Nanobody substitutions against a BLUF domain-containing protein

Target, a BLUF domain-containing protein from Caulobacteraceae: MLYRVVFVSEMIGGANNTTQSLAEILGASERNNRRDEIGSAMLFHEGEAAQVIEGARADLDRLMSRLWKDPRHHNIRVLDDRPVMQRRMREPARLCALSDRQAADILRGRRLSDLSSAGLEKLLSCEHVRMAA

Starting nanobody binder (both chains numbered sequentially): QVQLVETGGGLVQPGGSLRLSCTASGWLSIYFLMNWVRQAPGKGLEWLSSIRGFPDTITYADSVKGRFTISRDNAKNTLYLQMNSLQPDDTAVYFCARGNTYYPGDEDTYWGQGTQVTVSS

Predicted structure:
Amino acid sequence: MLYRVVFVSEMIGGANNTTQSLAEILGASERNNRRDEIGSAMLFHEGEAAQVIEGARADLDRLMSRLWKDPRHHNIRVLDDRPVMQRRMREPARLCALSDRQAADILRGRRLSDLSSAGLEKLLSCEHVRMAA
Amino acid sequence: QVQLVETGGGLVQPGGSLRLSCTASGWLSIYFLMNWVRQAPGKGLEWLSSIRGFPDTITYADSVKGRFTISRDNAKNTLYLQMNSLQPDDTAVYFCARGNTYYPGDEDTYWGQGTQVTVSS
Repeated sequence: MLYRVVFVSEMIGGANNTTQSLAEILGASERNNRRDEIGSAMLFHEGEAAQVIEGARADLDRLMSRLWKDPRHHNIRVLDDRPVMQRRMREPARLCALSDRQAADILRGRRLSDLSSAGLEKLLSCEHVRMAA
Repeated sequence: QVQLVETGGGLVQPGGSLRLSCTASGWLSIYFLMNWVRQAPGKGLEWLSSIRGFPDTITYADSVKGRFTISRDNAKNTLYLQMNSLQPDDTAVYFCARGNTYYPGDEDTYWGQGTQVTVSS
């Protein structure tokens, strides 16, 4: 049975920061998620992370346990967790990015944690954020 | 589209007990924050208690700590509130909710329709 979980969290310290901090997070996520056949997409904006993860129940539960113990993540809030029939998150650690214009148009001053789970899932699975790429 | 239905309300004498139930129409993930909230006549919403399966978390408002006990049965998709030592000022409509109850209009917060609890002699 395939599941999809949508959650937001606050990032602390270097995780809000530089290319090196993001590279370390993405590298660890890619290795772990590839090993566990977890698809994921994540978006960082103004100190927050929004994530969608997708995989088998036991694998997702192990990932969530690690995330709750990770000092770089604070205040994890799960917005949705449901069984799904088809995989939508095919990369182990897809990083989504918003340009300043996209952030202004889409978020309109709101934080990632102010968006609904449906809005976040669409943003993280929708190609229009990355269509030019 | 989660639907939540509260049951178990009614009339009880001061000092009495009631057990409220909240049944969800769908699977309740262990990661969901589940809440009991009440609204007394002519007043705003008052948060009472929350439970989450993982991390294993139970919290209570000071006003009910020691008298009320929140619990859940995942096999039945049901949330419970055991209320003891009830007093007239516990009279209210009691709601269960999934998600953040600080902002009642949040799109990812799901509310039941409520059950009336009346404490009077």

All structures and binding effects here are model predictions, so experiments might show something different.

Round 1. The binder's Pro55, in CDR2, rests against target Trp68, and its Glu107, in CDR3, against target Ser116. Will the target be bound less tightly after Pro55 to Gly and Glu107 to Pro? Prediction: No, more tightly. Pro107 still touches Ser116, while Gly55 makes no lasting contact. Binder Arg52 now meets Trp68, and binder Asn100 touches target Arg77 and hydrogen-bonds to the backbone of target Val78. The loops may settle into a better fit, though neither substitution can be credited alone. Both carry forward into the baseline, the best design so far.

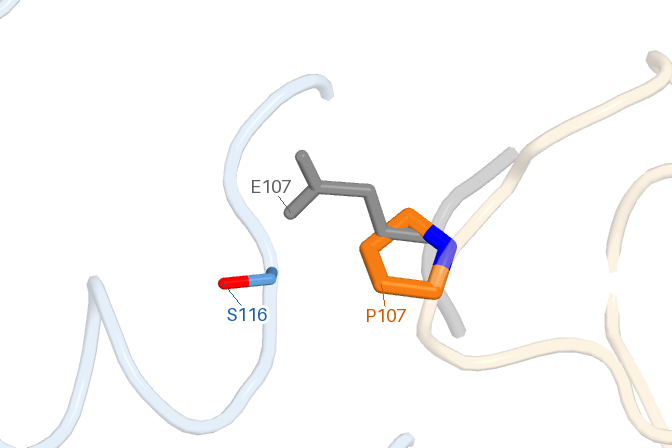
Glu107 to Pro beside target Ser116, with the old side chain gray, the new one orange and the target blue. Each close-up shows one of several predicted models, with close polar atoms joined by dashes; the description keeps to bonds found in a majority of the models.

Round 2. Binder Ile30 has no regular partner, while binder Asp108 touches target Ser116 and hydrogen-bonds to target Ser117. How do Ile30 to Lys and Asp108 to Asn rate for binding? Prediction: Harmful, most likely. Lys30 forms a salt bridge with target Asp61, and Asn108 bonds to the target backbone at Leu115 and Ser117. Binder Arg52, Arg98 and Asp106 also gain polar contacts, while binder Asn100 loses its backbone bond. These changes, mostly gains, do not explain the decline.

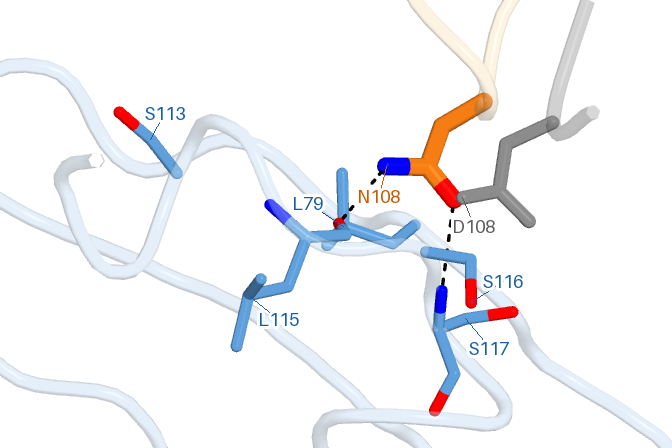
Asp108 to Asn among target Leu79, Leu115, Ser116 and Ser117.

Round 3. Binder Asn100 engages target Arg77 and Val78, and binder Asp108 engages target Ser116 and Ser117. Would you keep or drop a variant with Asn100 to Ile and Asp108 to Thr? Prediction: Drop it; binding suffers badly. No reliable bound arrangement emerges, so new contacts are unknown. Both replacements branch close to the backbone, which might distort CDR3.

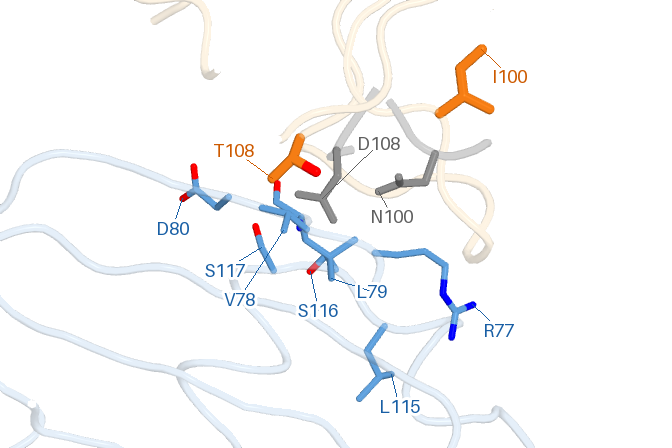
Asn100 to Ile and Asp108 to Thr, overlaid on the baseline pose near target Arg77, Val78 and Ser117.

Round 4. Binder Tyr31 hydrogen-bonds to target Asp61 and touches target Met64 and Val78; binder Phe54 lies against target Ser65 and Trp68. What effect do Tyr31 to Ala and Phe54 to Met have on affinity? Prediction: Affinity decreases sharply. The binder cannot be placed with confidence. Removing both rings probably leaves the target's helix poorly covered, and alanine cannot bond to Asp61 through its side chain.

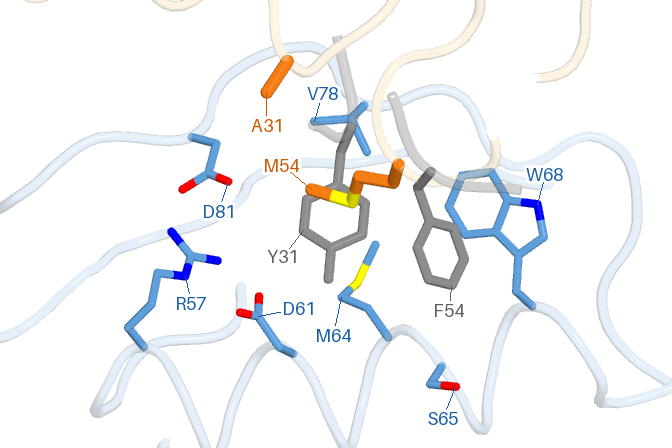
Tyr31 to Ala and Phe54 to Met, overlaid on the baseline pose near target Asp61, Met64 and Trp68.

Round 5. Binder Phe32 lies across target Val78, Asp80 and Asp81, and binder Arg52 leans on target Trp68. Which way does affinity move with Phe32 to Tyr and Arg52 to Ala? Prediction: Steeply downward. The geometry of the complex is uncertain. The added hydroxyl may fit poorly against the target's strand, or shortening Arg52 may remove support near Trp68.

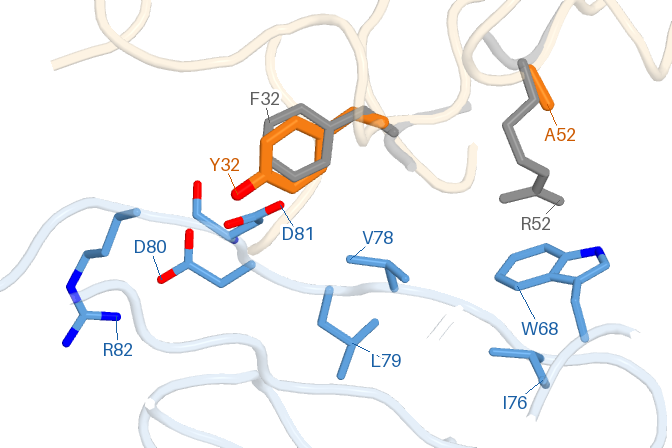
Phe32 to Tyr and Arg52 to Ala, overlaid on the baseline pose near target Trp68, Val78 and Asp80.

Round 6. Binder Ser29 hydrogen-bonds to target Asp81, on the strand that binder Phe32 covers. Does binding survive Ser29 to Phe and Phe32 to Gln intact? Prediction: No, it weakens greatly. There is no dependable pose to inspect. A bulky ring cannot offer Asp81 the bond that serine does, and glutamine lacks the flat face of Phe32, so either could contribute.

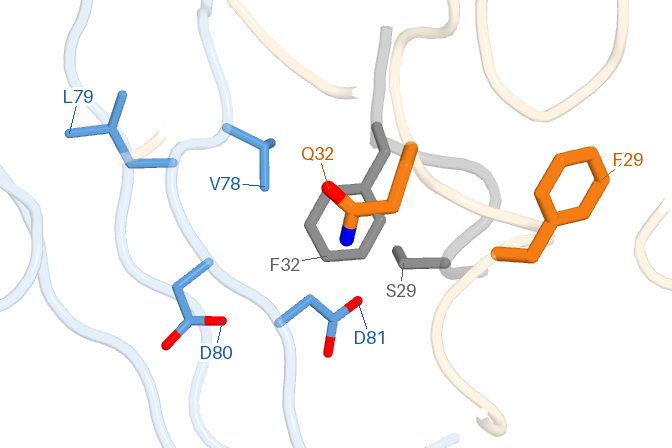
Ser29 to Phe and Phe32 to Gln, overlaid on the baseline pose along target Val78 through Asp81.

Round 7. Binder Phe32 and Asn100 both meet the target strand running from Arg77 to Asp81. Will the target be bound less tightly after Phe32 to Gln and Asn100 to Pro? Prediction: Yes, far less tightly. The binder finds no convincing position. Giving up the ring and the asparagine's hydrogen bond together may loosen its hold on this strand.

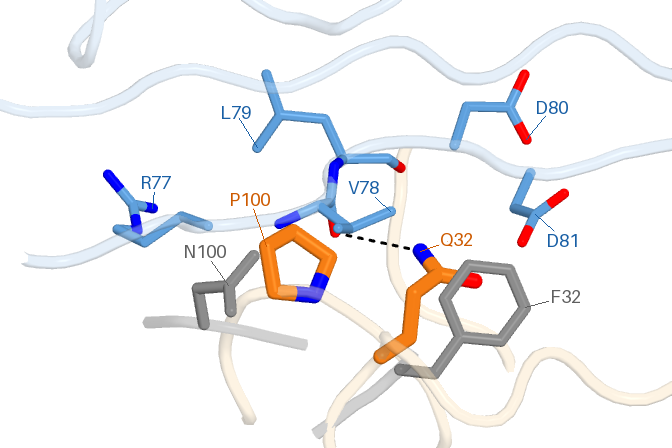
Phe32 to Gln and Asn100 to Pro along target Arg77 through Asp81.

Round 8. Binder Trp27 touches target Tyr3, Arg57 and Asp81, and binder Phe32 covers target Val78, Asp80 and Asp81. How do Trp27 to Phe and Phe32 to Gln rate for binding? Prediction: Harmful, most likely. Phe27 trades Arg57 for target Pro83. Gln32 keeps Val78 and bonds to the backbone of target Leu79, but leaves both aspartates. The new contacts apparently fail to repay the lost packing.

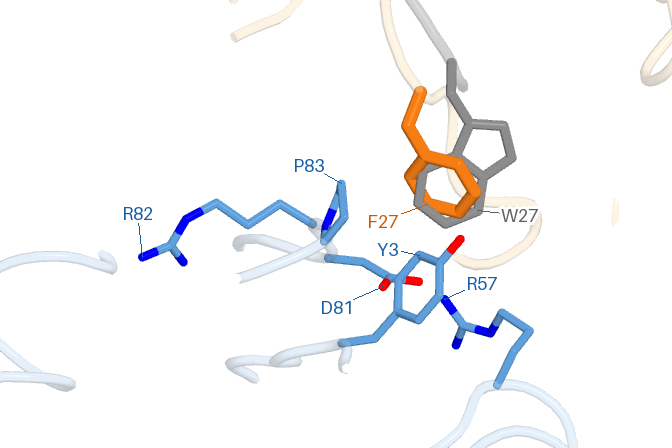
Trp27 to Phe among target Tyr3, Arg57, Asp81 and Pro83.

Round 9. Binder Tyr31 contacts target Asp61, Met64 and Val78, and binder Asn100 contacts target Arg77 and Val78. Would you keep or drop a variant with Tyr31 to Lys and Asn100 to Leu? Prediction: Drop it; binding suffers severely. New contacts cannot be assigned reliably. Lysine could in principle pair with Asp61, but its charge probably suits the nonpolar Met64 and Val78 poorly. Leucine also lacks asparagine's polar tip.

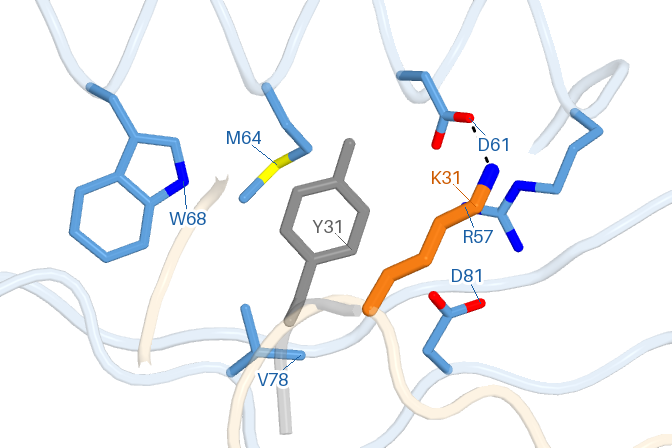
Tyr31 to Lys among target Asp61, Met64, Trp68 and Val78.

Round 10. Binder Asn100 bonds to the backbone of target Val78, and binder Asp108 bonds to target Ser117. What effect do Asn100 to Pro and Asp108 to Asn have on affinity? Prediction: No discernible effect. Pro100 loses the Val78 bond but rests on target Arg77 and Leu79. Asn108 touches target Leu79 and Ser116 and bonds to the target backbone at Leu115 and Ser117. Gains and losses may cancel, and the baseline stays unchanged.

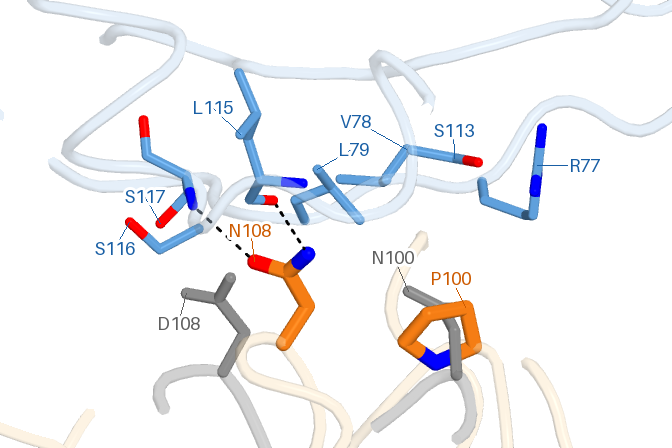
Asn100 to Pro and Asp108 to Asn near target Arg77, Leu79, Leu115 and Ser117.

Round 11. Binder Phe32 spans target Val78, Asp80 and Asp81, while binder Asn100 sits against target Arg77. Which way does affinity move with Phe32 to Gly and Asn100 to Pro? Prediction: Far downward. No trustworthy complex results. Since Pro100 is tolerated in round 10, suspicion falls on the missing ring, although Asn108 may have masked a cost there.

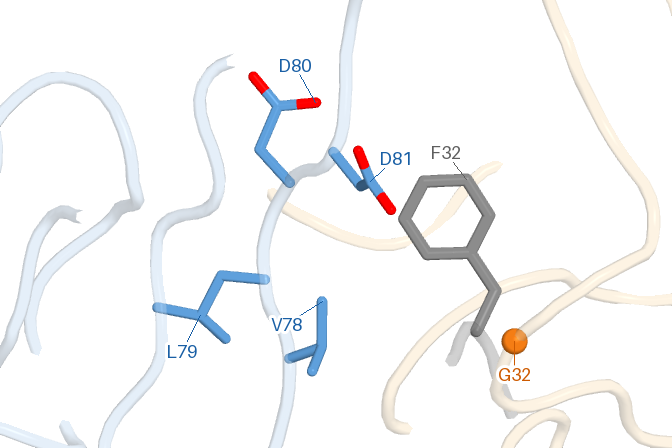
Phe32 to Gly, overlaid on the baseline pose along target Val78 through Asp81.

Round 12. Binder Trp27 meets target Tyr3, Arg57 and Asp81, and binder Arg52 meets target Trp68. Does binding survive Trp27 to Phe and Arg52 to Asn intact? Prediction: No, it weakens drastically. The binder's placement is unresolved. Both side chains shrink, which might loosen two separate parts of the interface at once.

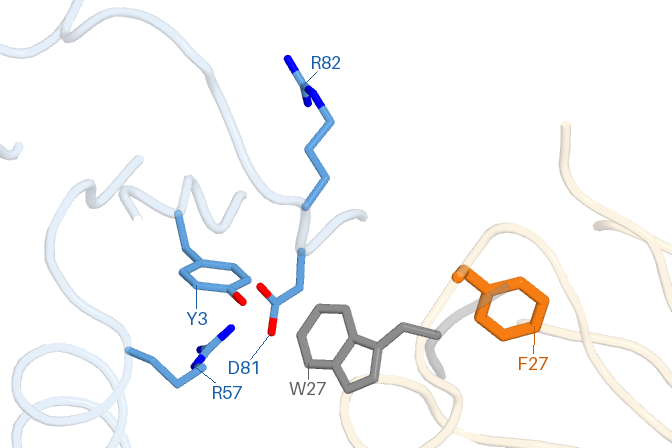
Trp27 to Phe, overlaid on the baseline pose near target Tyr3, Arg57 and Asp81.

Round 13. Binder Tyr103 has no persistent target contact, and binder Asp108 lies against target Ser116 and Ser117. Will the target be bound less tightly after Tyr103 to Asp and Asp108 to Asn? Prediction: No, more tightly. Asn108 adds target Leu79 and bonds to the target backbone at Leu115 and Ser117, while binder Arg98 bonds to the Leu79 backbone. An amide can both donate and accept hydrogen bonds, which may suit this site. Yet Asn108 brings no net gain in rounds 2 and 10, so Asp103 may help indirectly despite lacking a steady contact. Both substitutions join the baseline.

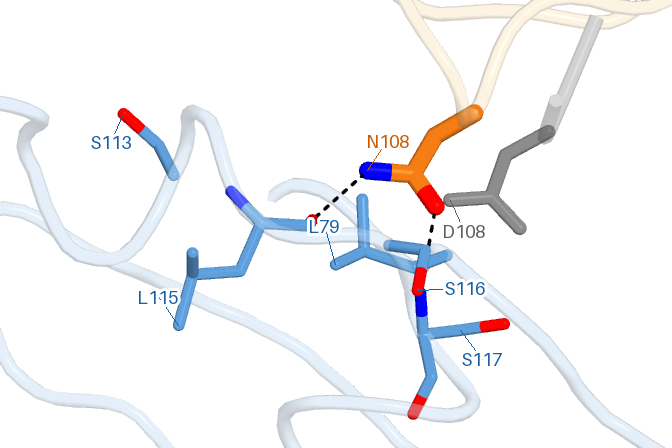
Asp108 to Asn beside target Leu79, Leu115, Ser116 and Ser117.

Round 14. Binder Ser29 hydrogen-bonds to target Asp81, and binder Asn100 now touches only target Arg77. How do Ser29 to Thr and Asn100 to Gln rate for binding? Prediction: Very harmful, most likely. The pose is too uncertain to show why. Each substitution keeps its polar group but adds a carbon, suggesting that space or geometry is restrictive at one or both sites.

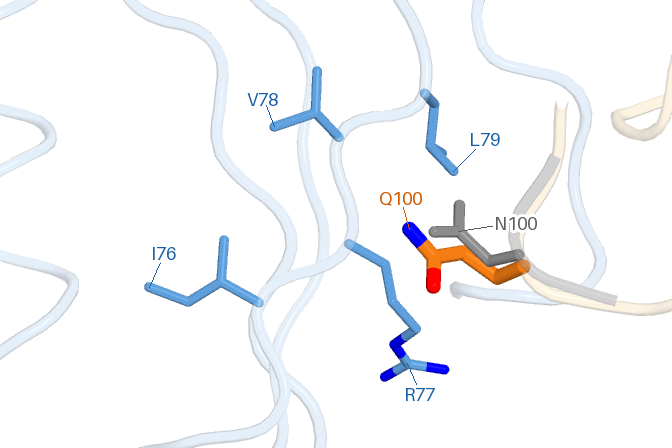
Asn100 to Gln, overlaid on the baseline pose along target Ile76 through Leu79.

Round 15. Binder Tyr31 bonds to target Asp61 and touches target Met64, Trp68 and Val78; binder Phe54 touches target Ser65 and Trp68. Would you keep or drop a variant with Tyr31 to Leu and Phe54 to Val? Prediction: Drop it; binding suffers. Leu31 keeps the nonpolar neighbors and adds target Val5, but loses Asp61. Val54 retains both partners. Nonpolar replacements seem sufficient to preserve a pose, with the missing hydroxyl or smaller surfaces the likely cost.

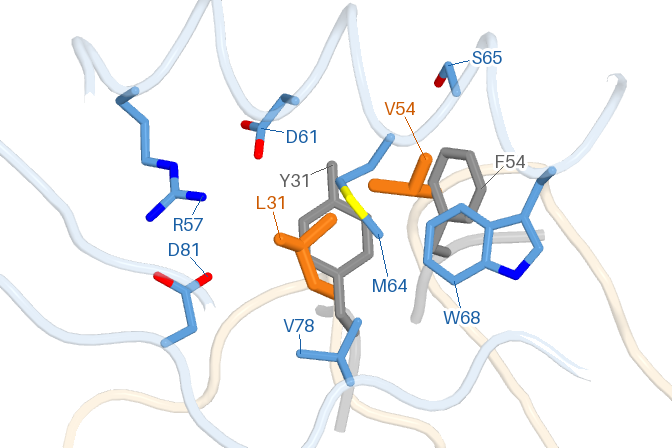
Tyr31 to Leu and Phe54 to Val near target Asp61, Met64, Ser65 and Trp68.

Round 16. Binder Trp27 sits among target Tyr3, Arg57 and Asp81, while binder Gly53 has no consistent partner. What effect do Trp27 to Phe and Gly53 to Ser have on affinity? Prediction: Affinity decreases greatly. No clear binding mode appears. CDR2 may need glycine's backbone freedom, or the smaller ring may be responsible; this pairing cannot separate them.

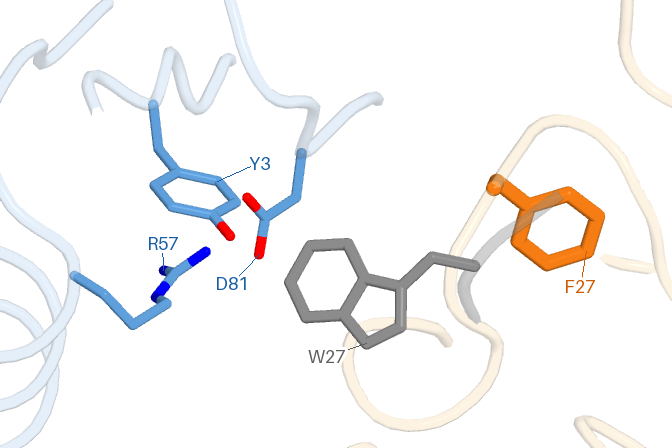
Trp27 to Phe, overlaid on the baseline pose beside target Tyr3, Arg57 and Asp81.

Round 17. Binder Trp27 contacts target Tyr3, Arg57 and Asp81, and binder Gly55 makes no lasting contact. Which way does affinity move with Trp27 to Tyr and Gly55 to Pro? Prediction: Upward. Tyr27 keeps Tyr3 and Asp81, adds target Pro83 and hydrogen-bonds to Arg57, which phenylalanine's side chain cannot do. Pro55, the starting residue, returns to target Trp68 as binder Arg52 leaves it. The hydroxyl and a stiffer CDR2 may both help, and both substitutions enter the baseline.

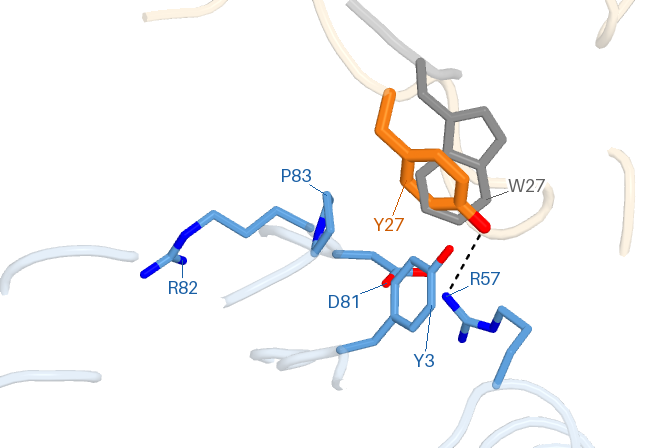
Trp27 to Tyr among target Tyr3, Arg57, Asp81 and Pro83.

Round 18. Binder Tyr27 bonds to target Arg57, and binder Asn108 to the target backbone at Leu115 and Ser117. Does binding survive Tyr27 to Arg and Asn108 to Phe intact? Prediction: No, it weakens severely. The binder has no well-defined position. Arg27 might be repelled by Arg57, and the ring of Phe108 cannot reproduce the amide's hydrogen bonds.

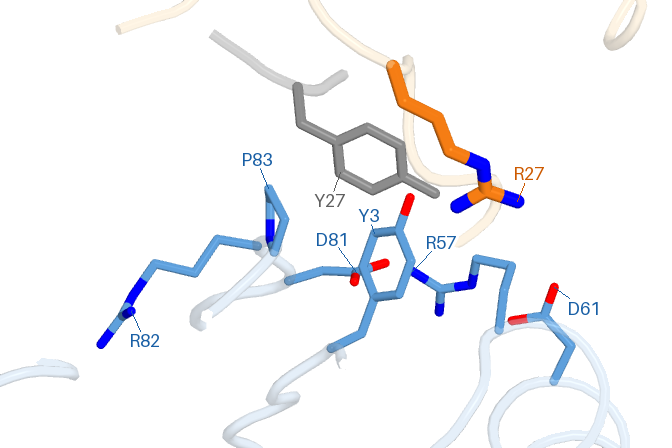
Tyr27 to Arg among target Tyr3, Arg57, Asp81 and Pro83.

The best design overall is the baseline from round 17: QVQLVETGGGLVQPGGSLRLSCTASGYLSIYFLMNWVRQAPGKGLEWLSSIRGFPDTITYADSVKGRFTISRDNAKNTLYLQMNSLQPDDTAVYFCARGNTYDPGDPNTYWGQGTQVTVSS

It differs from the start by Trp27 to Tyr, Tyr103 to Asp, Glu107 to Pro and Asp108 to Asn. Its predicted binding is far better, and its interface is modelled with confidence.

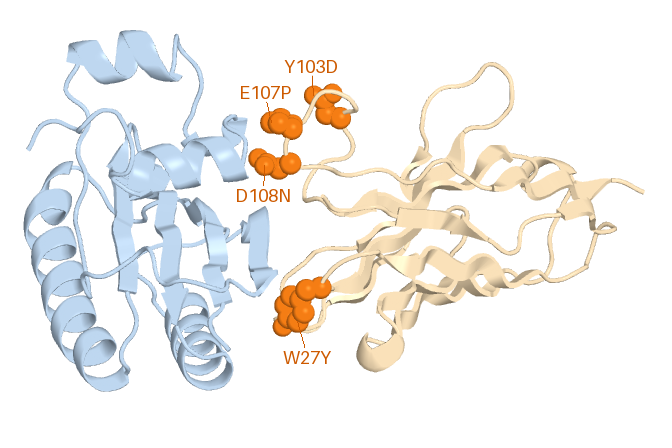
The final complex, with the target pale blue, the binder pale orange and side chains that differ from the start as orange spheres.

The predictions favor a binder that lays rings against the target's helix and strands, with hydroxyls placed to meet charged neighbors. In CDR1, that means Tyr27 reaching target Arg57, a small Ser29 at target Asp81, Tyr31 joining target Asp61 to the nonpolar patch around Met64, and Phe32 across target Val78, Asp80 and Asp81. In CDR2, Phe54 and Pro55 supply nonpolar surface for target Trp68.

In CDR3, the favored design has Arg98 forming a salt bridge with target Asp80 and bonding to the target's Leu79 backbone. A compact Asn100 meets target Arg77, Pro107 meets target Ser116, and the amide of Asn108 bonds to the target backbone at Leu115 and Ser117.

The predictions argue against removing the binder's aromatic rings at 31, 32 and 54, enlarging its residues at 29 or 100, placing positive charge at 27 or 31, or using threonine or phenylalanine at 108. Because every substitution comes paired with another, each of these preferences remains an inference.